# Replacements in an antibody Fv against an eL8/eL30/eS12/Gadd45 domain protein

The target was a ribosomal protein eL8/eL30/eS12/Gadd45 domain-containing protein from Bacillota, possibly a single domain of it.

Target sequence: MERLNSKPHVVGLKQSGKAVRSGTAELAYIARDADMHVVFPFEKLCETKNIPIVYVNNMKELAKACRVDVPTAVAVLLTK

Starting Fv, with heavy (HC) and light (LC) chains each numbered sequentially: VH: EVKLVESGGGLVQPGGSLRLACATSGFDFDEFGLSWVRQPPGKALEWLGFIAPEVLDFTTEYSASVKGRFTISRDNSQSSLYLQMNTLRAEDSATYYCAREDEEEPSIFEYWGQGTLVTVSA VL: DIVMTQSPSSLAVSAGEKVTMNCKSSQSLLVEYLGKNRLAWYQQKPGQSPKLLIYWGSTRYSGVPDRFTGSGSGTDFALTISSVQAEDLAVYYCKQSNSSITFGGGTKLEIK

The two are predicted to dock like this:
């Protein structure tokens, strides 16, 4: 998760989904306690696009790594 | 004004098929998740499946009770959602609702249609 | 699957009375690091579709009167109506969204 602190990234479902669909994602992060209607389709999208997934313990921990104040279900490291 | 209107319900024999429609208006159809939920007469609500927003490639998922028999599809030009029901059984008799999920709090059914009745009977 | 059990199945009260109905889940619905539960309450008036009342266990949905209060955590939840009004005649369903989606069997509220 240190890479989220120092590399270009996007946060949240809308921006992360867009990055994965457009081929600009290098690595996806998913919080284990996120809503199933987010987790399940986002996992399928990442698998279809061959984007590796790192699971984070919870949404609070992922939010902290992304420097946002709201619970964060998903985030994506950008290729550039 | 957000609207969801179900149609296509009716009487069908066991083993038959039926296609339900959910016509939507008053919101950007592609930006929201949508679910199908049914309610047998006098009984509890049962979630059947959902379709994810465009950002997640409109991915669908189903409850175990209907997986393999029911299919959710969409027509973006008509802002409409469909439920294809195959191999119908008596226990599929219910009022069928479509519901729009909240954008920020998924799995929360913010808006519901009025429902369409399906009766599976010999 | 998470089983949702509601009690009582029905009750009748006079307008102005306080009522509490219960919902139990077979597994914890608590999202520990948020301190919130993936539990919602829906109201279904006669002949109508359900309407959202409460989400996250205790958060009132926009426009819901403050006489409706959601409480509880983990596996035990309650919906309280502090002063029942005639328009509150309905069946109330709890719903979990922690693992798939499951509704309780409902509690029917009648007004004497």
């Amino acid at each position: 998760m240190e890479r989220l602190n120092s590399k270009p990234h996007v946060v949240g479902l809308k921006q992360s989904g867009k990055a994965v669909r457009s081929g600009t994602a290098e690595l996806a992060y998913i919080a284990r306690d996120a809503d199933m209607h987010v987790v399940f389709p986002f996992e399928k999208l990442c698998e279809t696009k061959n984007i590796p997934i790192v699971y984070v313990n919870n949404m609070k921990e992922l939010a902290k790594a992304c420097r946002v104040d709201v619970p964060t279900a998903v985030a994506v490291l950008l290729t550039k | 004004e957000v609207k969801l209107v179900e149609s296509g319900g009716g009487l069908v024999q066991p083993g038959g098929s039926l296609r339900l429609a959910c016509a939507t208006s008053g919101f950007d159809f592609d930006e929201f998740g949508l679910s199908w939920v049914r309610q047998p007469p006098g009984k509890a609500l049962e979630w059947l499946g959902f379709i994810a927003p465009e950002v997640l490639d409109f991915t669908t998922e189903y409850s175990a009770s209907v997986k393999g028999r029911f299919t959710i599809s969409r027509d973006n030009s008509q802002s409409s959602l469909y439920l294809q029901m195959n191999t119908l059984r008596a226990e599929d008799s219910a009022t069928y609702y479509c519901a729009r999920e909240d954008e920020e709090e998924p799995s929360i059914f913010e808006y519901w249609g009025q429902g369409t009745l399906v009766t599976v009977s010999a | 699957d998470i089983v949702m059990t509601q009690s009582p199945s029905s009750l009748a009260v006079s307008a102005g009375e306080k009522v509490t109905m219960n919902c139990k889940s077979s597994q914890s619905l608590l999202v520990e690091y948020l301190g919130k539960n993936r539990l919602a309450w829906y109201q279904q008036k006669p002949g109508q579709s359900p309407k959202l009342l409460i989400y996250w266990g205790s958060t009132r949905y926009s426009g819901v009167p403050d006489r409706f209060t959601g409480s509880g955590s983990g596996t035990d939840f309650a919906l309280t109506i502090s002063s029942v009004q005639a328009e509150d005649l309905a069946v109330y369903y709890c719903k979990q969204s922690n693992s798939s989606i499951t509704f309780g069997g409902g509690t029917k509220l009648e007004i004497k």

All structures and binding effects described here were computed, and none was measured.

## Mutant 1: HC Val55Ile

HC Val55Ile left predicted binding essentially unchanged and was not kept. In CDR-H2, valine lay against Leu13, Lys14 and Gly17 of a target helix. Isoleucine reached Lys18 but gave up Leu13, so its extra methyl group seemed merely to shift the packing along the helix.

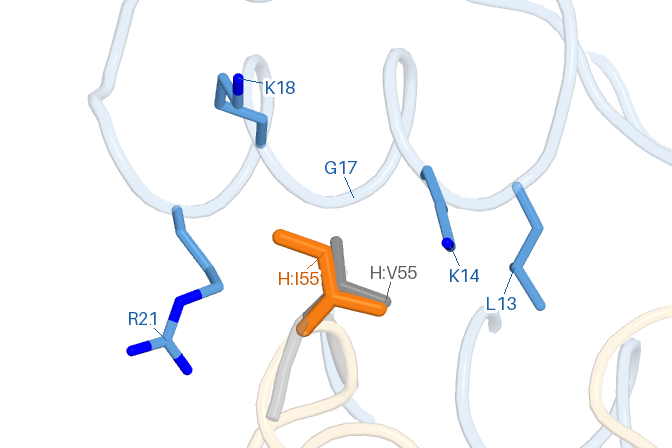
HC Val55Ile beside target Leu13, Lys14, Gly17, Lys18 and Arg21, with the old side chain gray, the new one orange and the target blue. Only one of the repeated predictions is pictured each time, with dashes for its possible hydrogen bonds; the description keeps to bonds found in a majority of the models.

## Mutant 2: LC Ser100Arg

LC Ser100Arg was predicted to be harmless but offered no gain. Neither serine nor arginine at this CDR-L3 position made lasting contact with the target, so the new charge apparently found no partner. Elsewhere, LC Tyr33 shifted from target Asn58 to Lys60. Serine stayed.

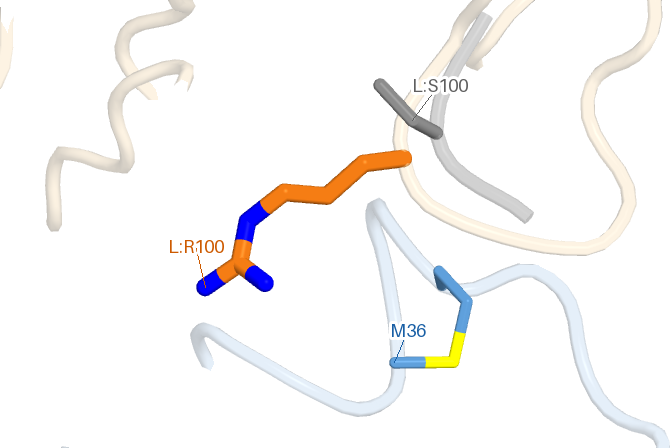
LC Ser100Arg, shown with target Met36.

## Mutant 3: LC Ser99Ile

Predicted affinity held level with LC Ser99Ile, which was set aside. This neighboring CDR-L3 position also stayed clear of the target with either residue, leaving the hydrophobic side chain no target surface to cover.

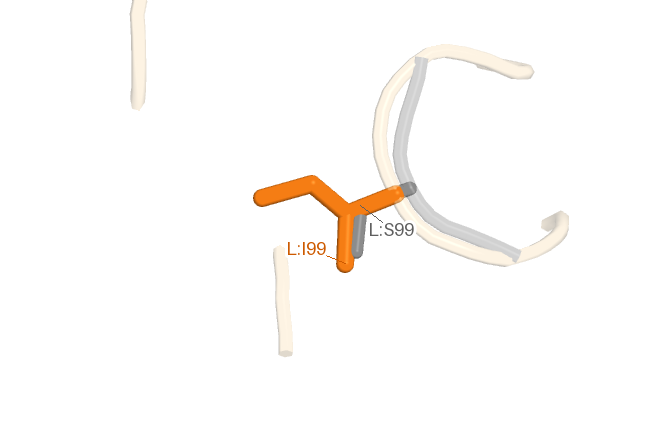
LC Ser99Ile, with no target residue near enough to be drawn.

## Mutant 4: HC Ser107Tyr

HC Ser107Tyr was predicted to be very harmful and was dropped. The CDR-H3 serine had formed a hydrogen bond with target Asp35. The mutant could not be placed reliably on the target, so its contacts were unknown, but an aromatic ring was plausibly too bulky to stand in for a short hydroxyl side chain.

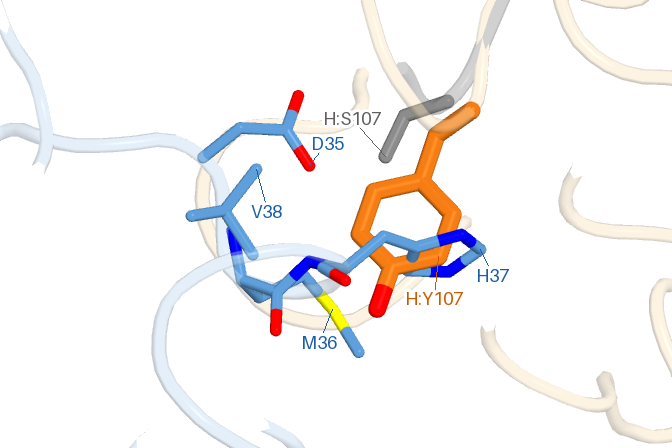
HC Ser107Tyr overlaid on the earlier design's pose, with target Asp35, Met36, His37 and Val38.

## Mutant 5: HC Glu31Pro

With HC Glu31Pro, predicted binding was about the same, and glutamate was retained. This CDR-H1 residue had only grazed target Lys14, and proline made no persistent contact. HC Thr59 picked up target Phe40 and LC Tyr33 picked up Lys60, with no evident net benefit.

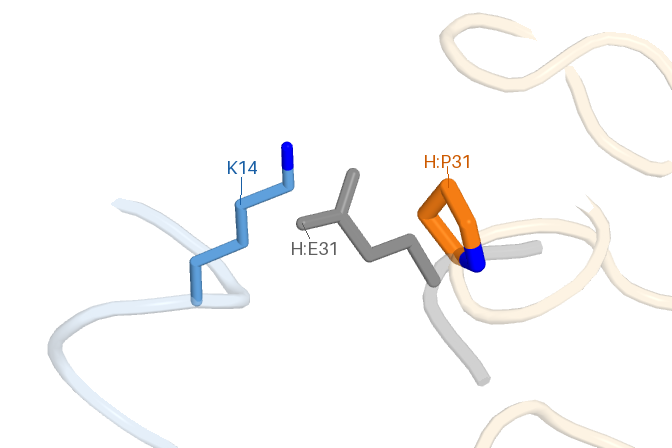
HC Glu31Pro near target Lys14.

## Mutant 6: LC Val31Glu

LC Val31Glu gave a poorer predicted binder and was discarded. The CDR-L1 valine had rested against Asp33 in a target loop. Glutamate kept that contact and added Met59, but brought its negative charge close to the aspartate, while LC Arg38 lost its packing against target Asp35. Repulsion probably outweighed the new contacts, including those LC Tyr33 gained nearby.

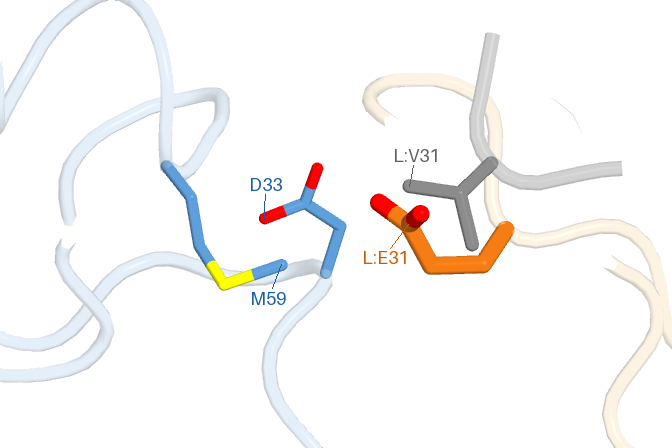
LC Val31Glu with target Asp33 and Met59.

## Mutant 7: LC Arg38Tyr

Predicted affinity fell with LC Arg38Tyr, so arginine stayed. From CDR-L1, it had made a salt bridge with target Asp35 and a hydrogen bond to the backbone of Asp33. Tyrosine still lay against Asp35 but made neither polar interaction. Extra packing by LC Tyr33 and LC Ile101 apparently could not make up for them.

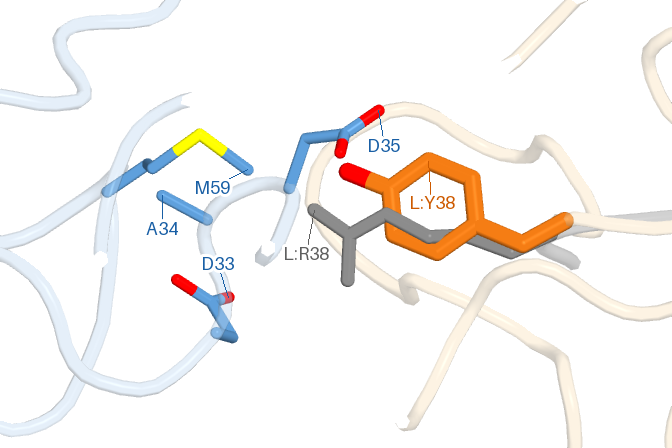
LC Arg38Tyr with target Asp33, Ala34, Asp35 and Met59.

## Mutant 8: HC Asp57Glu

HC Asp57Glu improved predicted binding, and this mutant became the best design so far. The CDR-H2 aspartate had touched only target Leu45. Glutamate preserved that contact, packed against Arg21 and formed salt bridges with Arg21 and Lys49. The charge was the same, so the gain probably came from reach: one more methylene carried the carboxylate to the basic side chains. LC Arg38 lost its packing against target Asp35, but Glu57 was carried forward.

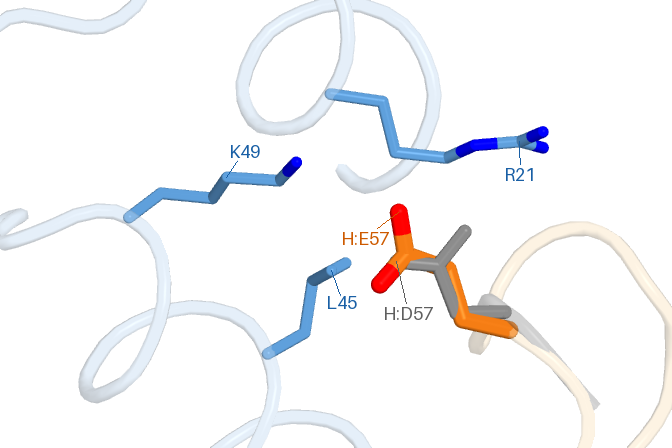
HC Asp57Glu with target Arg21, Leu45 and Lys49.

## Mutant 9: HC Val55Ile

Tried with HC Glu57 in place, HC Val55Ile again made no real difference to predicted affinity. Valine now touched target Lys14 and Gly17, and isoleucine added Leu13 and Lys18. Broader coverage of this helix did not by itself help, and valine was kept.

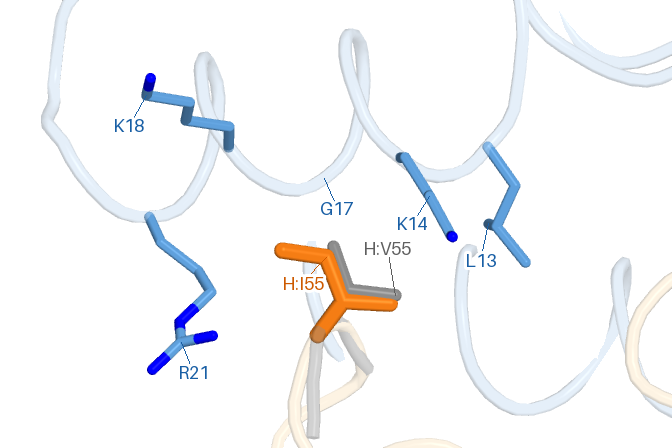
HC Val55Ile with target Leu13, Lys14, Gly17, Lys18 and Arg21.

## Mutant 10: HC Glu101Val

Predicted binding was much weaker with HC Glu101Val, which was rejected. The CDR-H3 glutamate had both packed against target His37 and hydrogen-bonded to it. Valine, shorter and nonpolar, did neither. HC Trp47 also lost His37 and several CDR-L1 contacts shifted, suggesting that the glutamate helped seat the surrounding interface.

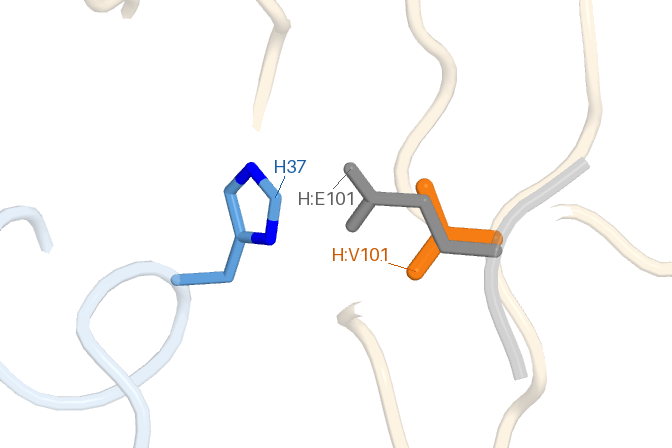
HC Glu101Val beside target His37.

## Mutant 11: LC Tyr33Leu

LC Tyr33Leu reduced predicted binding relative to the best design so far and was not adopted. Tyrosine and leucine at this CDR-L1 position both lay against target Asn58 and Lys60, so the contacts did not explain the decline. A purely hydrocarbon side chain may have suited these polar neighbors less well.

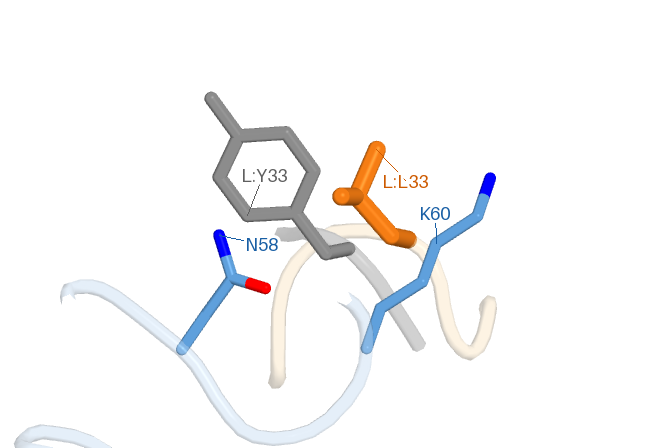
LC Tyr33Leu with target Asn58 and Lys60.

## Mutant 12: HC Ser107Arg

HC Ser107Arg made a far poorer predicted binder and was abandoned. Serine had engaged target Asp35 through side-chain and backbone hydrogen bonding, whereas the mutant yielded no dependable model of the complex. Arginine can pair with aspartate, yet it fared like tyrosine, which suggested that this site had little room for a large residue, even one of complementary charge.

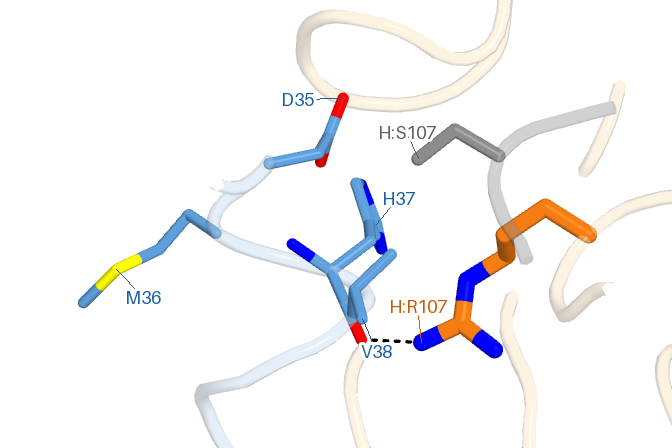
HC Ser107Arg superimposed on the earlier design's pose, with target Asp35, Met36, His37 and Val38.

## Mutant 13: HC Glu103Ile

With HC Glu103Ile, predicted affinity fell sharply, and glutamate remained. Its salt bridge from CDR-H3 to target Lys14 gave way to simple packing. HC Leu56 also lost target Leu13, and HC Pro106 lost Asp35 and Val38. Gains elsewhere, including a hydrogen bond from HC Glu61 to target His37, did not compensate. The charge pair probably helped hold the loop in position.

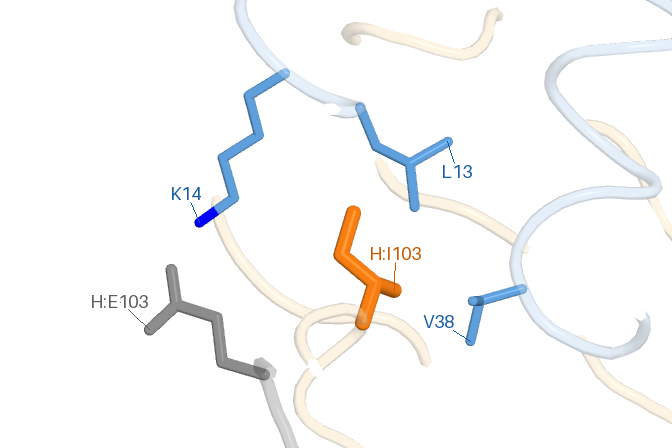
HC Glu103Ile with target Leu13, Lys14 and Val38.

## Mutant 14: LC Arg38Leu

LC Arg38Leu greatly reduced predicted binding and was also dropped. In the best design so far, arginine donated a hydrogen bond to the backbone of target Asp33. With leucine, the binding geometry was too uncertain to assign contacts. Together with the tyrosine mutant, this suggested that the acidic loop favored a long, positively charged hydrogen-bond donor.

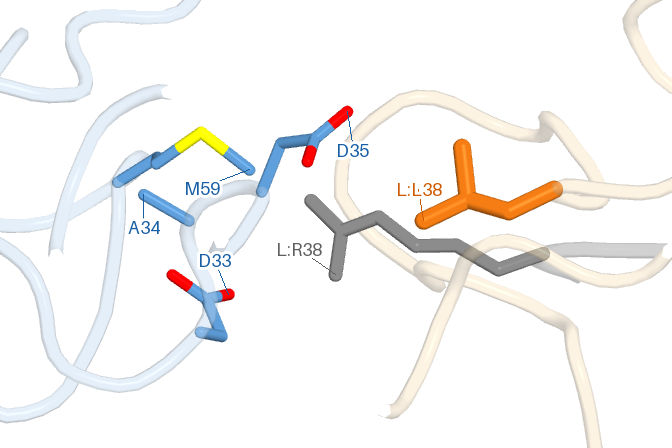
LC Arg38Leu with target Asp33, Ala34, Asp35 and Met59.

## Mutant 15: LC Ile101Gly

LC Ile101Gly was predicted to be harmful, so isoleucine was retained. It had only brushed target His37 from CDR-L3, and glycine made no stable contact. So small a loss hardly explained the result; removing the side chain may have loosened the loop or its support of neighboring residues.

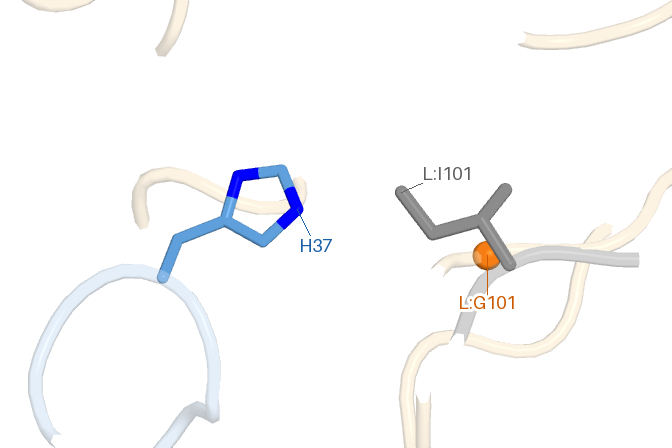
LC Ile101Gly near target His37.

## Mutant 16: LC Tyr33Ser

Predicted binding was stronger with LC Tyr33Ser, which joined HC Glu57 in the best design so far. Serine gave up tyrosine's packing against target Lys60, kept Asn58 and formed a new hydrogen bond with target Asp33. Leucine had preserved the old contacts and done worse, so the benefit probably came from a well-placed hydroxyl rather than from merely removing the ring.

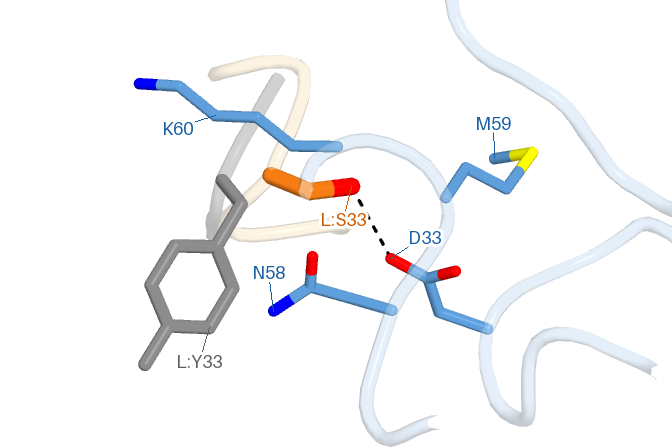
LC Tyr33Ser with target Asp33, Asn58, Met59 and Lys60.

## Mutant 17: HC Ala52Ser

HC Ala52Ser was predicted to be harmless, without being helpful, and alanine stayed. Both small residues sat against target Pro41 from CDR-H2. The added hydroxyl found no hydrogen-bond partner on the target.

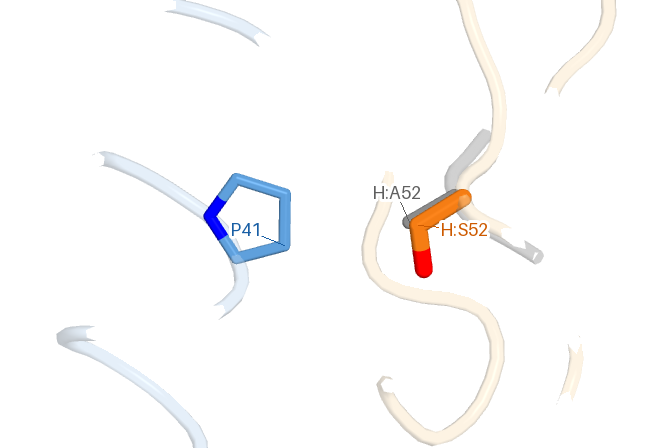
HC Ala52Ser beside target Pro41.

## Mutant 18: HC Ser35Thr

Predicted affinity scarcely moved with HC Ser35Thr, which was not kept. The CDR-H1 serine had made only marginal contact with target His37, and threonine had no consistent contact, so little seemed to depend on this conservative replacement.

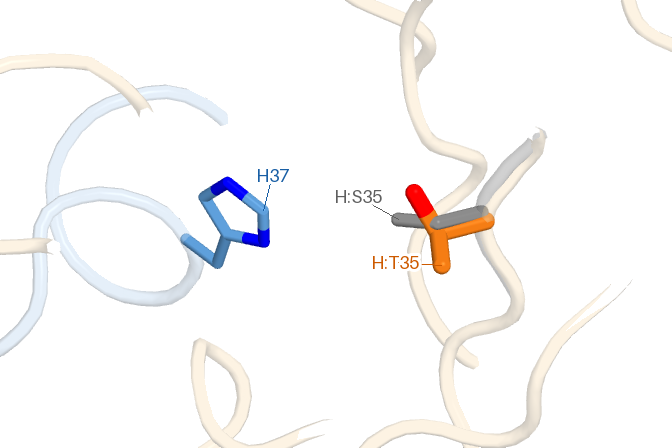
HC Ser35Thr near target His37.

## The final design

The best design overall carried HC Asp57Glu/LC Tyr33Ser. It was a far better predicted binder than the starting Fv, and its interface was modelled with confidence.

Final sequence: VH: EVKLVESGGGLVQPGGSLRLACATSGFDFDEFGLSWVRQPPGKALEWLGFIAPEVLEFTTEYSASVKGRFTISRDNSQSSLYLQMNTLRAEDSATYYCAREDEEEPSIFEYWGQGTLVTVSA VL: DIVMTQSPSSLAVSAGEKVTMNCKSSQSLLVESLGKNRLAWYQQKPGQSPKLLIYWGSTRYSGVPDRFTGSGSGTDFALTISSVQAEDLAVYYCKQSNSSITFGGGTKLEIK

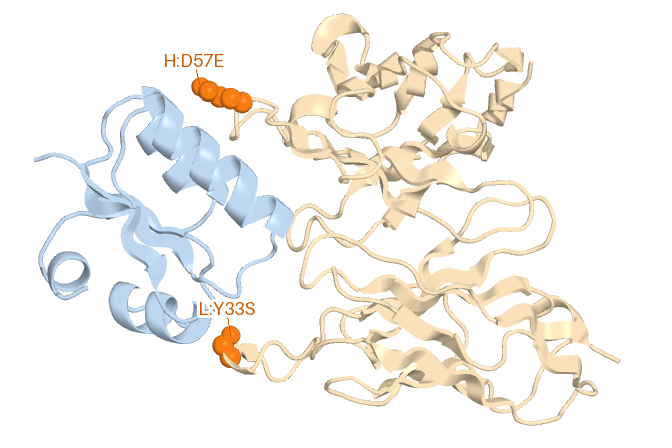
The whole final complex, with the target pale blue, the binder pale orange and the side chains that differ from the start as orange spheres.

## What this target wants from a binder

The predictions favored acidic side chains long enough to reach the target's basic helical residues: HC Glu57 for Arg21 and Lys49, and HC Glu103 for Lys14. HC Glu31 also paired with Lys14 in the final model, although replacing it earlier had made little difference. Target His37 appeared to need the hydrogen bond from HC Glu101.

At the target's acidic Asp33–Asp35 loop, the predictions favored hydrogen-bond donors of the right size: arginine at LC 38, and serine at HC 107 and LC 33.

Nonpolar packing completed the modelled interface. HC Trp47, Phe50, Leu56 and Pro106 covered target Leu13, His37, Val38, Pro41 and Phe42, and LC Leu34 met Met59 and Pro71, though none of these binder residues was varied. Slightly larger side chains at HC 35, 52 and 55 brought no predicted gain, nor did replacements at LC 99 and 100, which stayed clear of the target.

The predictions argued against bulk at HC 107, a negative charge at LC 31, leucine at LC 33 and glycine at LC 101, and against trading the charged side chains at HC 101, HC 103 or LC 38 for hydrophobic ones.